Engineer: What surface does the binder cover on this Suppressor of fused-like domain-containing protein from Leifsonia?

The target sequence: MLDALDEHFRKHLGRLAGARRFSGGAEGVEVDFDLLSFEPGDAGFAPVVTRGLSAHLLAMGSARTARVELLMLVPEALSELAESRICDIALDVVRSHRAPGRSHVLDQRGQVFPDSAMNALMSVAPVYQGSDFFILDTADERILFPWLMPITGAEAEYVQRNGSDAFETILEASTIDMRDPFRESLC

The starting design, a 68-residue minibinder: MSPRVTVERYRDEDGNLVEYRRYSRDDDDDDDDYVVIYVNRNGNVIAYWGFNGDDDDERFRRRRLRAR

Here is the predicted structure of the unmutated complex.
């Protein structure tokens, strides 16, 4: 039921700033979800999420299924662009029946944001939203909340060449704010 | 039936503050999700997640064992 999902968002993401409904067809499958934006937190990053994508039970990796809602964190001025990006990704998720798993890189075929070196998104745990946001686990369902973290083209290439475990080690040593679309590349 | 969350908090051998969370539904552990949250020595916060199924995350498993 969506009441638990709405409460989870309210508790962890704060005040709703906007909502937009997407309805469309995808090769004989009707696709229907909301795009929610929230007011930015103290660090200046506004959450943008899907609401209703978790109605789909999706493959994740080779061994499991999962229900997900997708998250982006962006400066407020980029919220509309983030809504467009996450909408396109959610459509691809439904069409492919595959949710992005841990450290999966989603190639964006160019800039994710204007004047930014970010060229891809990586599916990671939403560390900046607190430890309780990550998984909504009720008697009836479990929903995961992958954060689509912006990464540079160099970082995406590094992951392709060296694997995500190597990149995670670089992250562990870093002090950089991974939410910042104008941050320096770590590799 | 009822979801359970088990939380362990500790300092690993490198000095990082670590929170390990495990999400269970019943006595069968083969479908558990887990989350590891680090606060490293520089104050940066990093999180990983995994699934305790057939393709378990070997890196996380080894790292958890070393911290003990």
């Amino acid at each position: 039921m969506l009441d638990a999902l709405d409460e989870h968002f309210r508790k962890h993401l704060g005040r709703l700033a906007g909502a937009r409904r997407f309805s469309g067809g995808a090769e004989g499958v009707e696709v229907d979800f909301d795009l929610l934006s929230f007011e930015p937190g103290d660090a200046g990053f506004a959450p943008v999420v899907t609401r209703g994508l978790s109605a789909h039970l999706l493959a994740m990796g080779s061994a499991r299924t999962a229900r997900v809602e997708l998250l982006m964190l962006v400066p407020e001025a980029l919220s509309e662009l983030a809504e467009s990006r996450i909408c396109d990704i959610a459509l691809d998720v439904v069409r492919s029946h595959r949710a992005p798993g841990r450290s999966h890189v989603l190639d964006q075929r160019g800039q994710v944001f204007p004047d930014s070196a970010m060229n891809a998104l990586m599916s990671v745990a939403p560390v900046y939203q607190g430890s309780d946001f990550f998984i909504l686990d009720t008697a009836d369902e479990r929903i995961l909340f992958p954060w689509l973290m912006p990464i540079t083209g160099a970082e995406a290439e590094y992951v392709q060449r060296n694997g995500s475990d190597a990149f995670e080690t670089i992250l562990e040593a870093s002090t950089i704010d991974m939410r910042d679309p104008f941050r320096e590349s770590l590799c | 039936m009822s979801p359970r969350v088990t939380v362990e908090r500790y300092r690993d051998e490198d000095g990082n503050l670590v929170e390990y969370r495990r999400y269970s539904r019943d006595d069968d552990d083969d479908d558990d999700d887990y989350v590891v949250i680090y606060v490293n020595r520089n104050g940066n916060v990093i999180a990983y997640w995994g699934f305790n199924g057939d393709d378990d995350d070997e890196r996380f498993r080894r790292r958890r064992l070393r911290a003990r």

Analyst: It covers a mixture of strands, loops and helices. The target offers hydrophobic side chains such as Phe134 and Ile135, the basic Arg64, Arg102 and Arg142, and a helix bearing the acidic Glu168 and Glu172. All structures and effects on binding discussed here are computed, not measured.

Engineer: The first mutant combines Tyr23→Arg and Asn44→Tyr. Binder Tyr23 lies against target Ile135 and makes a backbone hydrogen bond with Arg142, while binder Asn44 rests on target Ser174 and Thr175, bonding to the former's backbone. How does it fare?

Analyst: It scores far below the starting design, with no reliable binding mode predicted. Trading an aromatic ring for a positive charge near target Arg142 could be costly, but the pair cannot be separated here.

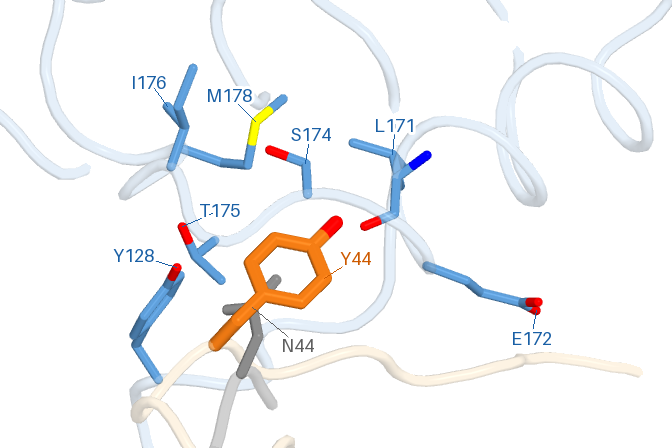
Asn44→Tyr near target Ser174, Thr175 and Ile176, with the old side chain gray, the new one orange and target residues blue. Only one of the repeated predictions is pictured each time, with dashes for its possible hydrogen bonds; a bond that most other predictions lack is treated as absent in the text.

Engineer: What about Asn42→Gln, in a binder loop that only grazes target Ala173 and Thr175?

Analyst: This mutant underperforms the start in silico, and its placement is uncertain. Such light contacts do not explain why a slightly longer amide should matter.

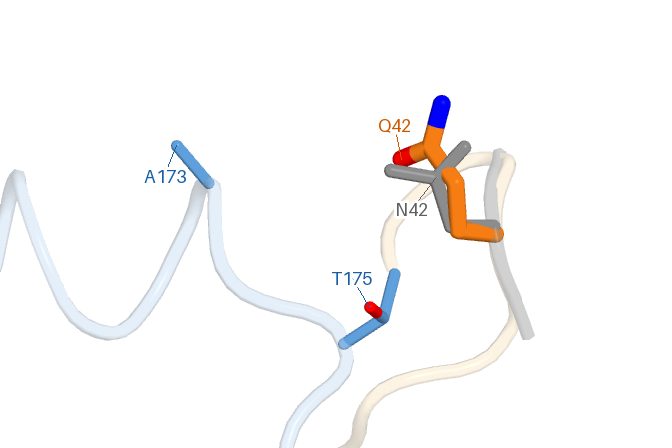
Asn42→Gln beside target Ala173 and Thr175.

Engineer: Binder Arg25 forms a salt bridge with target Asp137 and hydrogen bonds to the backbone of Thr138, Ala139 and Glu141, though it sits near the like-charged Arg142. What does Arg25→Ala do?

Analyst: It scores below the start and yields no dependable pose. Alanine offers neither charge nor side-chain hydrogen bonds, so it probably leaves that target loop unanchored.

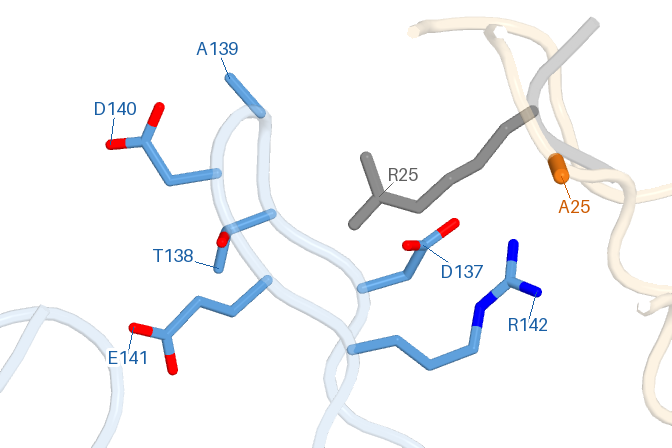
Arg25→Ala at the target segment from Asp137 to Arg142.

Engineer: Next come Asn44→Gln and Val45→Ser together. Binder Asn44 bonds to the backbone of target Ser174, and binder Val45 touches target Val127.

Analyst: The mutant scores about level with the start, so neither replacement is kept. The glutamine bonds to the backbone of target Ile176 instead, and the serine just brushes Val127 and Met178. One hydrogen bond may substitute for another, or opposing effects may cancel.

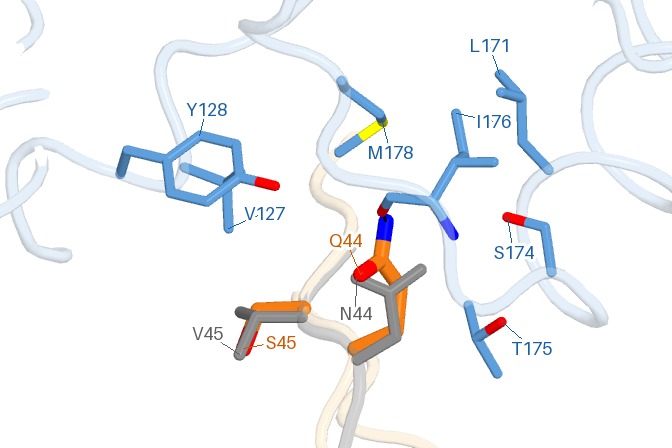
Asn44→Gln and Val45→Ser near target Val127, Ser174, Ile176 and Met178.

Engineer: And Arg25→Gln, at the binder position that pairs with target Asp137?

Analyst: It underperforms the start in silico. Glutamine leans on target Arg142 but reproduces neither the salt bridge nor the backbone bonds. Together with the alanine result, this suggests that arginine's reach and charge outweigh any repulsion from Arg142.

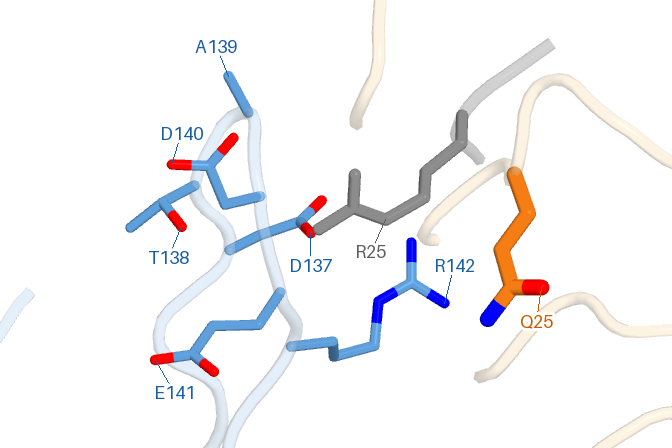
Arg25→Gln near target Asp137, Glu141 and Arg142.

Engineer: Binder Phe51 lies against target Arg64. What happens with Phe51→Tyr?

Analyst: The score is essentially unchanged, and the start remains the best design so far. Tyrosine keeps that contact, although binder Tyr48 loses touch with target Arg102. Either ring seems to suit the arginine, with no evident use for the hydroxyl.

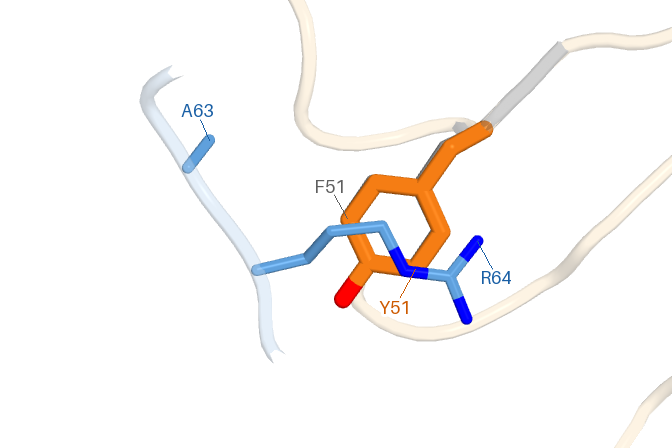
Phe51→Tyr beside target Ala63 and Arg64.

Engineer: Binder Asp33 makes salt bridges with target Arg64 and Arg142 and touches Ile135. How does Asp33→Ile compare?

Analyst: It outperforms the start in silico and becomes the best design so far. Isoleucine nestles against target Ile135, Arg142 and Leu144, while binder Asp31 picks up a salt bridge to target Arg64. The site probably prefers a hydrophobic group, which avoids the cost of stripping water from a carboxylate, and a neighboring acid can still serve the arginine.

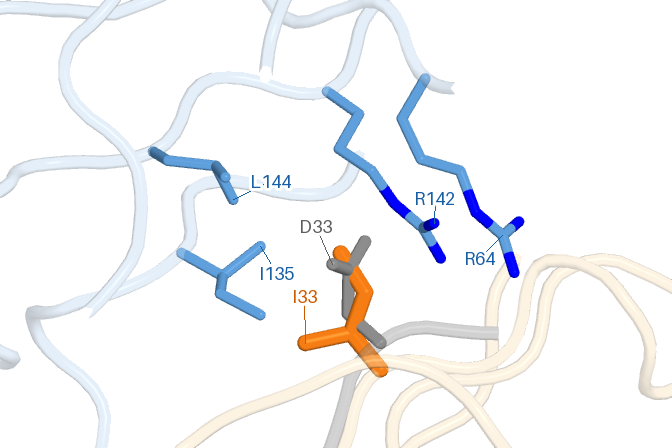
Asp33→Ile among target Arg64, Ile135, Arg142 and Leu144.

Engineer: On that background, take Tyr38→Phe with Asn44→Tyr. Binder Tyr38 touches target Glu172, and binder Asn44 contacts target Ser174 and Thr175.

Analyst: The pair scores on a par with the best design so far and is not kept. Phenylalanine still meets target Glu172. The new tyrosine spreads over target Leu171, Ser174, Thr175, Ile176 and Met178 but lacks asparagine's hydrogen bond, perhaps an even trade. Its tolerance here points toward Tyr23→Arg as the earlier problem, though the backgrounds differ.

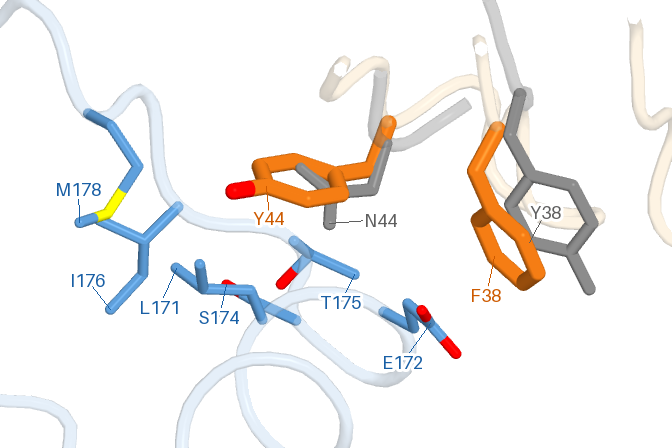
Asn44→Tyr and Tyr38→Phe along the target stretch from Leu171 to Met178.

Engineer: Binder Trp49 sits among target Met60, Gly101, Arg102, Ala125, Phe134 and Leu144, with a backbone hydrogen bond to Arg102. What comes of Trp49→Glu?

Analyst: It scores far below the best design so far, and the prediction settles on no trustworthy pose. Glutamate probably leaves this largely nonpolar pocket underfilled and puts a charge in it, which the nearby target Arg102 apparently cannot offset.

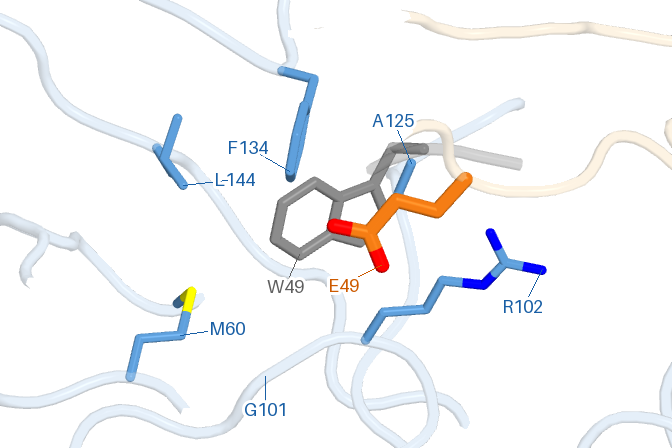
Trp49→Glu, laid onto the earlier design's pose, among target Met60, Arg102, Ala125, Phe134 and Leu144.

Engineer: Back at the binder ring that rests on target Arg64, what about Phe51→Gln?

Analyst: That mutant underperforms the best design so far in silico. Glutamine still touches the arginine, while binder Trp49 loses target Leu144 and gains Ser123 and Val124. Since tyrosine is tolerated, a flat aromatic face probably suits this spot better than a flexible amide.

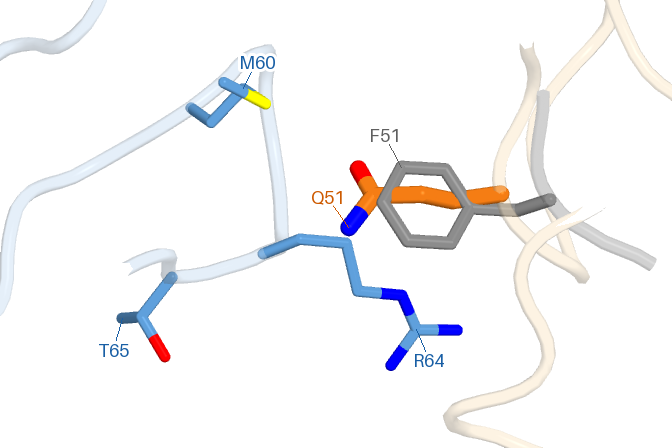
Phe51→Gln near target Met60, Arg64 and Thr65.

Engineer: Now Val45→Ser by itself, where the binder's valine meets target Val127?

Analyst: It scores above the best design so far and takes its place, joining Ile33. Serine keeps the contact with target Val127 and shows no new hydrogen bond, so the contacts leave the gain unexplained. The earlier neutral result includes Asn44→Gln and lacks Ile33, and either difference could matter.

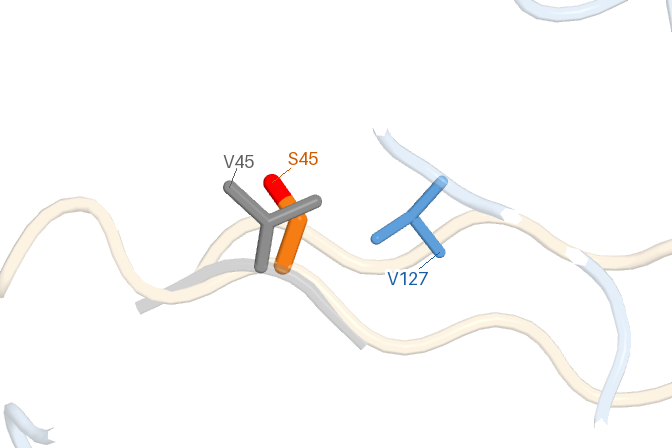
Val45→Ser next to target Val127.

Engineer: Consider Ala47→Leu with Gly53→Asp. Binder Ala47 sits against target Ala125, and binder Gly53, in a loop, hardly reaches target Arg64.

Analyst: Together they score far below the best design so far. Leucine contacts target Ala125 and Val127, the aspartate still only skims target Arg64, and binder Glu19 and Arg21 lose their hold on target Ser131. Leucine may crowd a tight spot, or the loop may need glycine's flexibility; neither is tested alone.

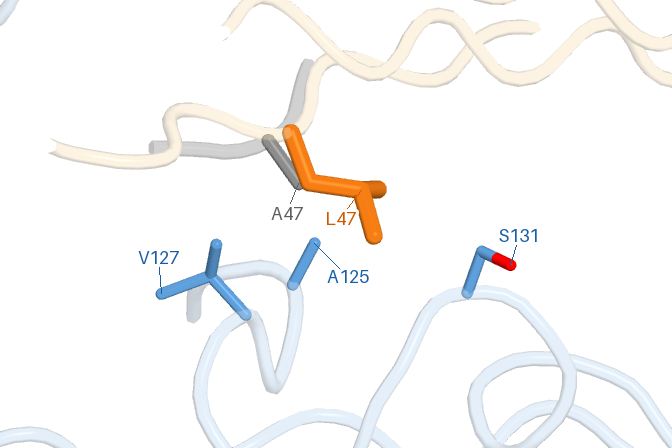
Ala47→Leu near target Ala125, Val127 and Ser131.

Engineer: What of Glu19→Ala and Arg64→His? Binder Glu19 hydrogen bonds to target Ser131, and the binder's own Arg64, in its helix, has no lasting target contact.

Analyst: In silico, the pair underperforms the best design so far. Alanine makes no stable contact, and histidine only brushes target Glu172. The lost hydrogen bond may contribute, as may the removal of positive charge near the target's acidic helix, but the cause is unresolved.

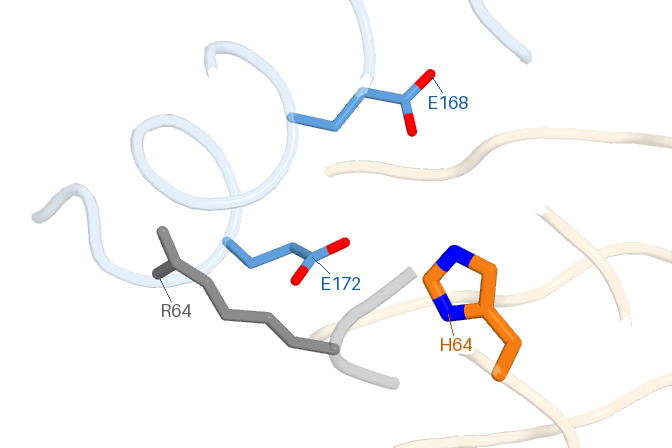
Arg64→His near target Glu168 and Glu172, with the old binder laid onto the new pose.

Engineer: In the best design so far, binder Arg59 touches target Asp165 and lies near the like-charged Arg102. How does Arg59→His do?

Analyst: It scores about the same, so the arginine stays. Histidine keeps the contact with target Asp165 and hydrogen bonds to Glu172. Less repulsion from target Arg102 may balance weaker attraction to the surrounding acids.

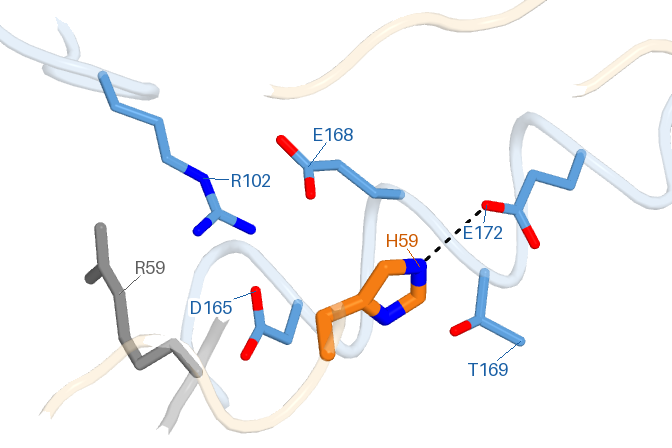
Arg59→His among target Arg102, Asp165, Glu168, Thr169 and Glu172.

Engineer: Another mutant carries Pro3→Ala and Arg22→Val. Binder Pro3 rests on target Asp137, Thr138 and Ala139, whereas binder Arg22 has no consistent target partner.

Analyst: This one scores far below the best design so far. Alanine retains only target Asp137, and valine finds no steady partner either. Proline's shape and rigidity may help seat the binder on that loop, but an effect of Arg22→Val on the binder's own fold is also possible.

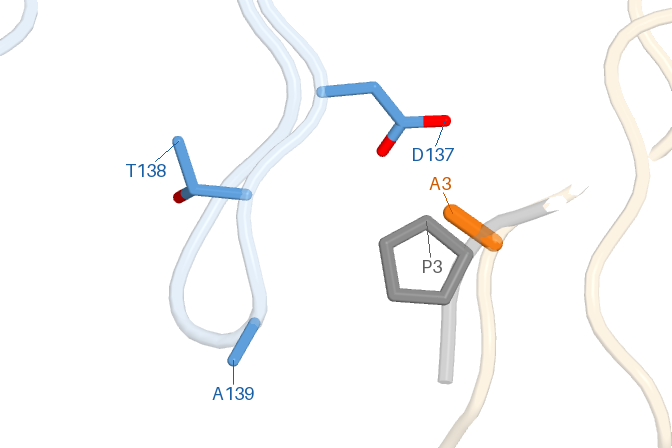
Pro3→Ala beside target Asp137, Thr138 and Ala139.

Engineer: And Asn42→Gln with Tyr48→Phe? Binder Asn42 now touches target Thr175. Binder Tyr48 lies against target Arg102, Glu168 and Glu172, hydrogen bonding to Glu172.

Analyst: The mutant outperforms the best design so far in silico, and both replacements are kept. Glutamine stays on target Thr175. Phenylalanine gives up Glu172, keeps Arg102 and Glu168, and gains Val124 and Leu171. Shedding the hydroxyl may let the ring settle into a more hydrophobic position. Asn42→Gln alone scores below the start, which hints that phenylalanine helps, but no mutant isolates it.

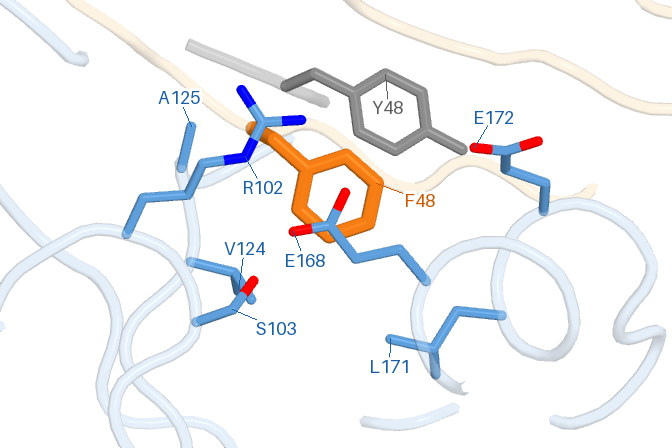
Tyr48→Phe among target Arg102, Val124, Glu168, Leu171 and Glu172.

Engineer: Which design comes out best overall?

Analyst: The one carrying Asp33→Ile, Asn42→Gln, Val45→Ser and Tyr48→Phe. It scores far above the start, with a confidently predicted interface.

Its sequence: MSPRVTVERYRDEDGNLVEYRRYSRDDDDDDDIYVVIYVNRQGNSIAFWGFNGDDDDERFRRRRLRAR

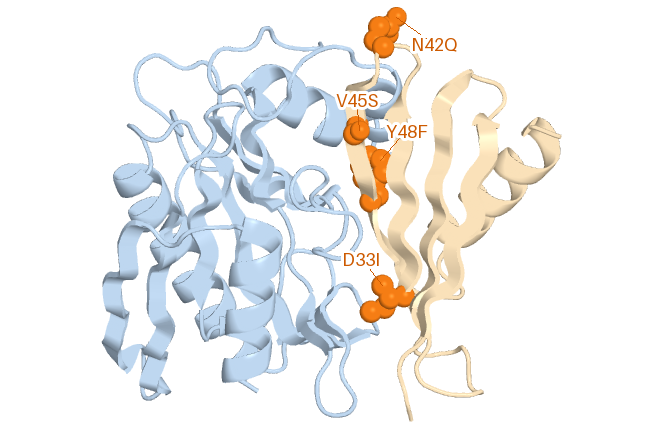
The whole final complex, with the target pale blue, the binder pale orange and side chains that differ from the start as orange spheres.

Engineer: So what does this target want from a binder?

Analyst: The predictions favor a hydrophobic center with well-placed polar anchors. Binder Trp49 fills the pocket around target Met60, Ala125 and Phe134, binder Ile33 meets target Arg142 and Leu144, and an aromatic ring at binder position 51 covers target Arg64. Binder Arg25 supplies the long, positive side chain for target Asp137 and the adjoining backbone. Serine is favored at binder position 45 and, less certainly, phenylalanine at 48, while positions 44 and 59 appear tolerant.

The predictions argue against an acid at binder position 49 or 33, alanine or glutamine at 25, and glutamine at 51. On the weaker evidence of paired replacements, they also favor keeping binder Pro3 and Tyr23, and leaving Ala47 small where it meets target Ala125.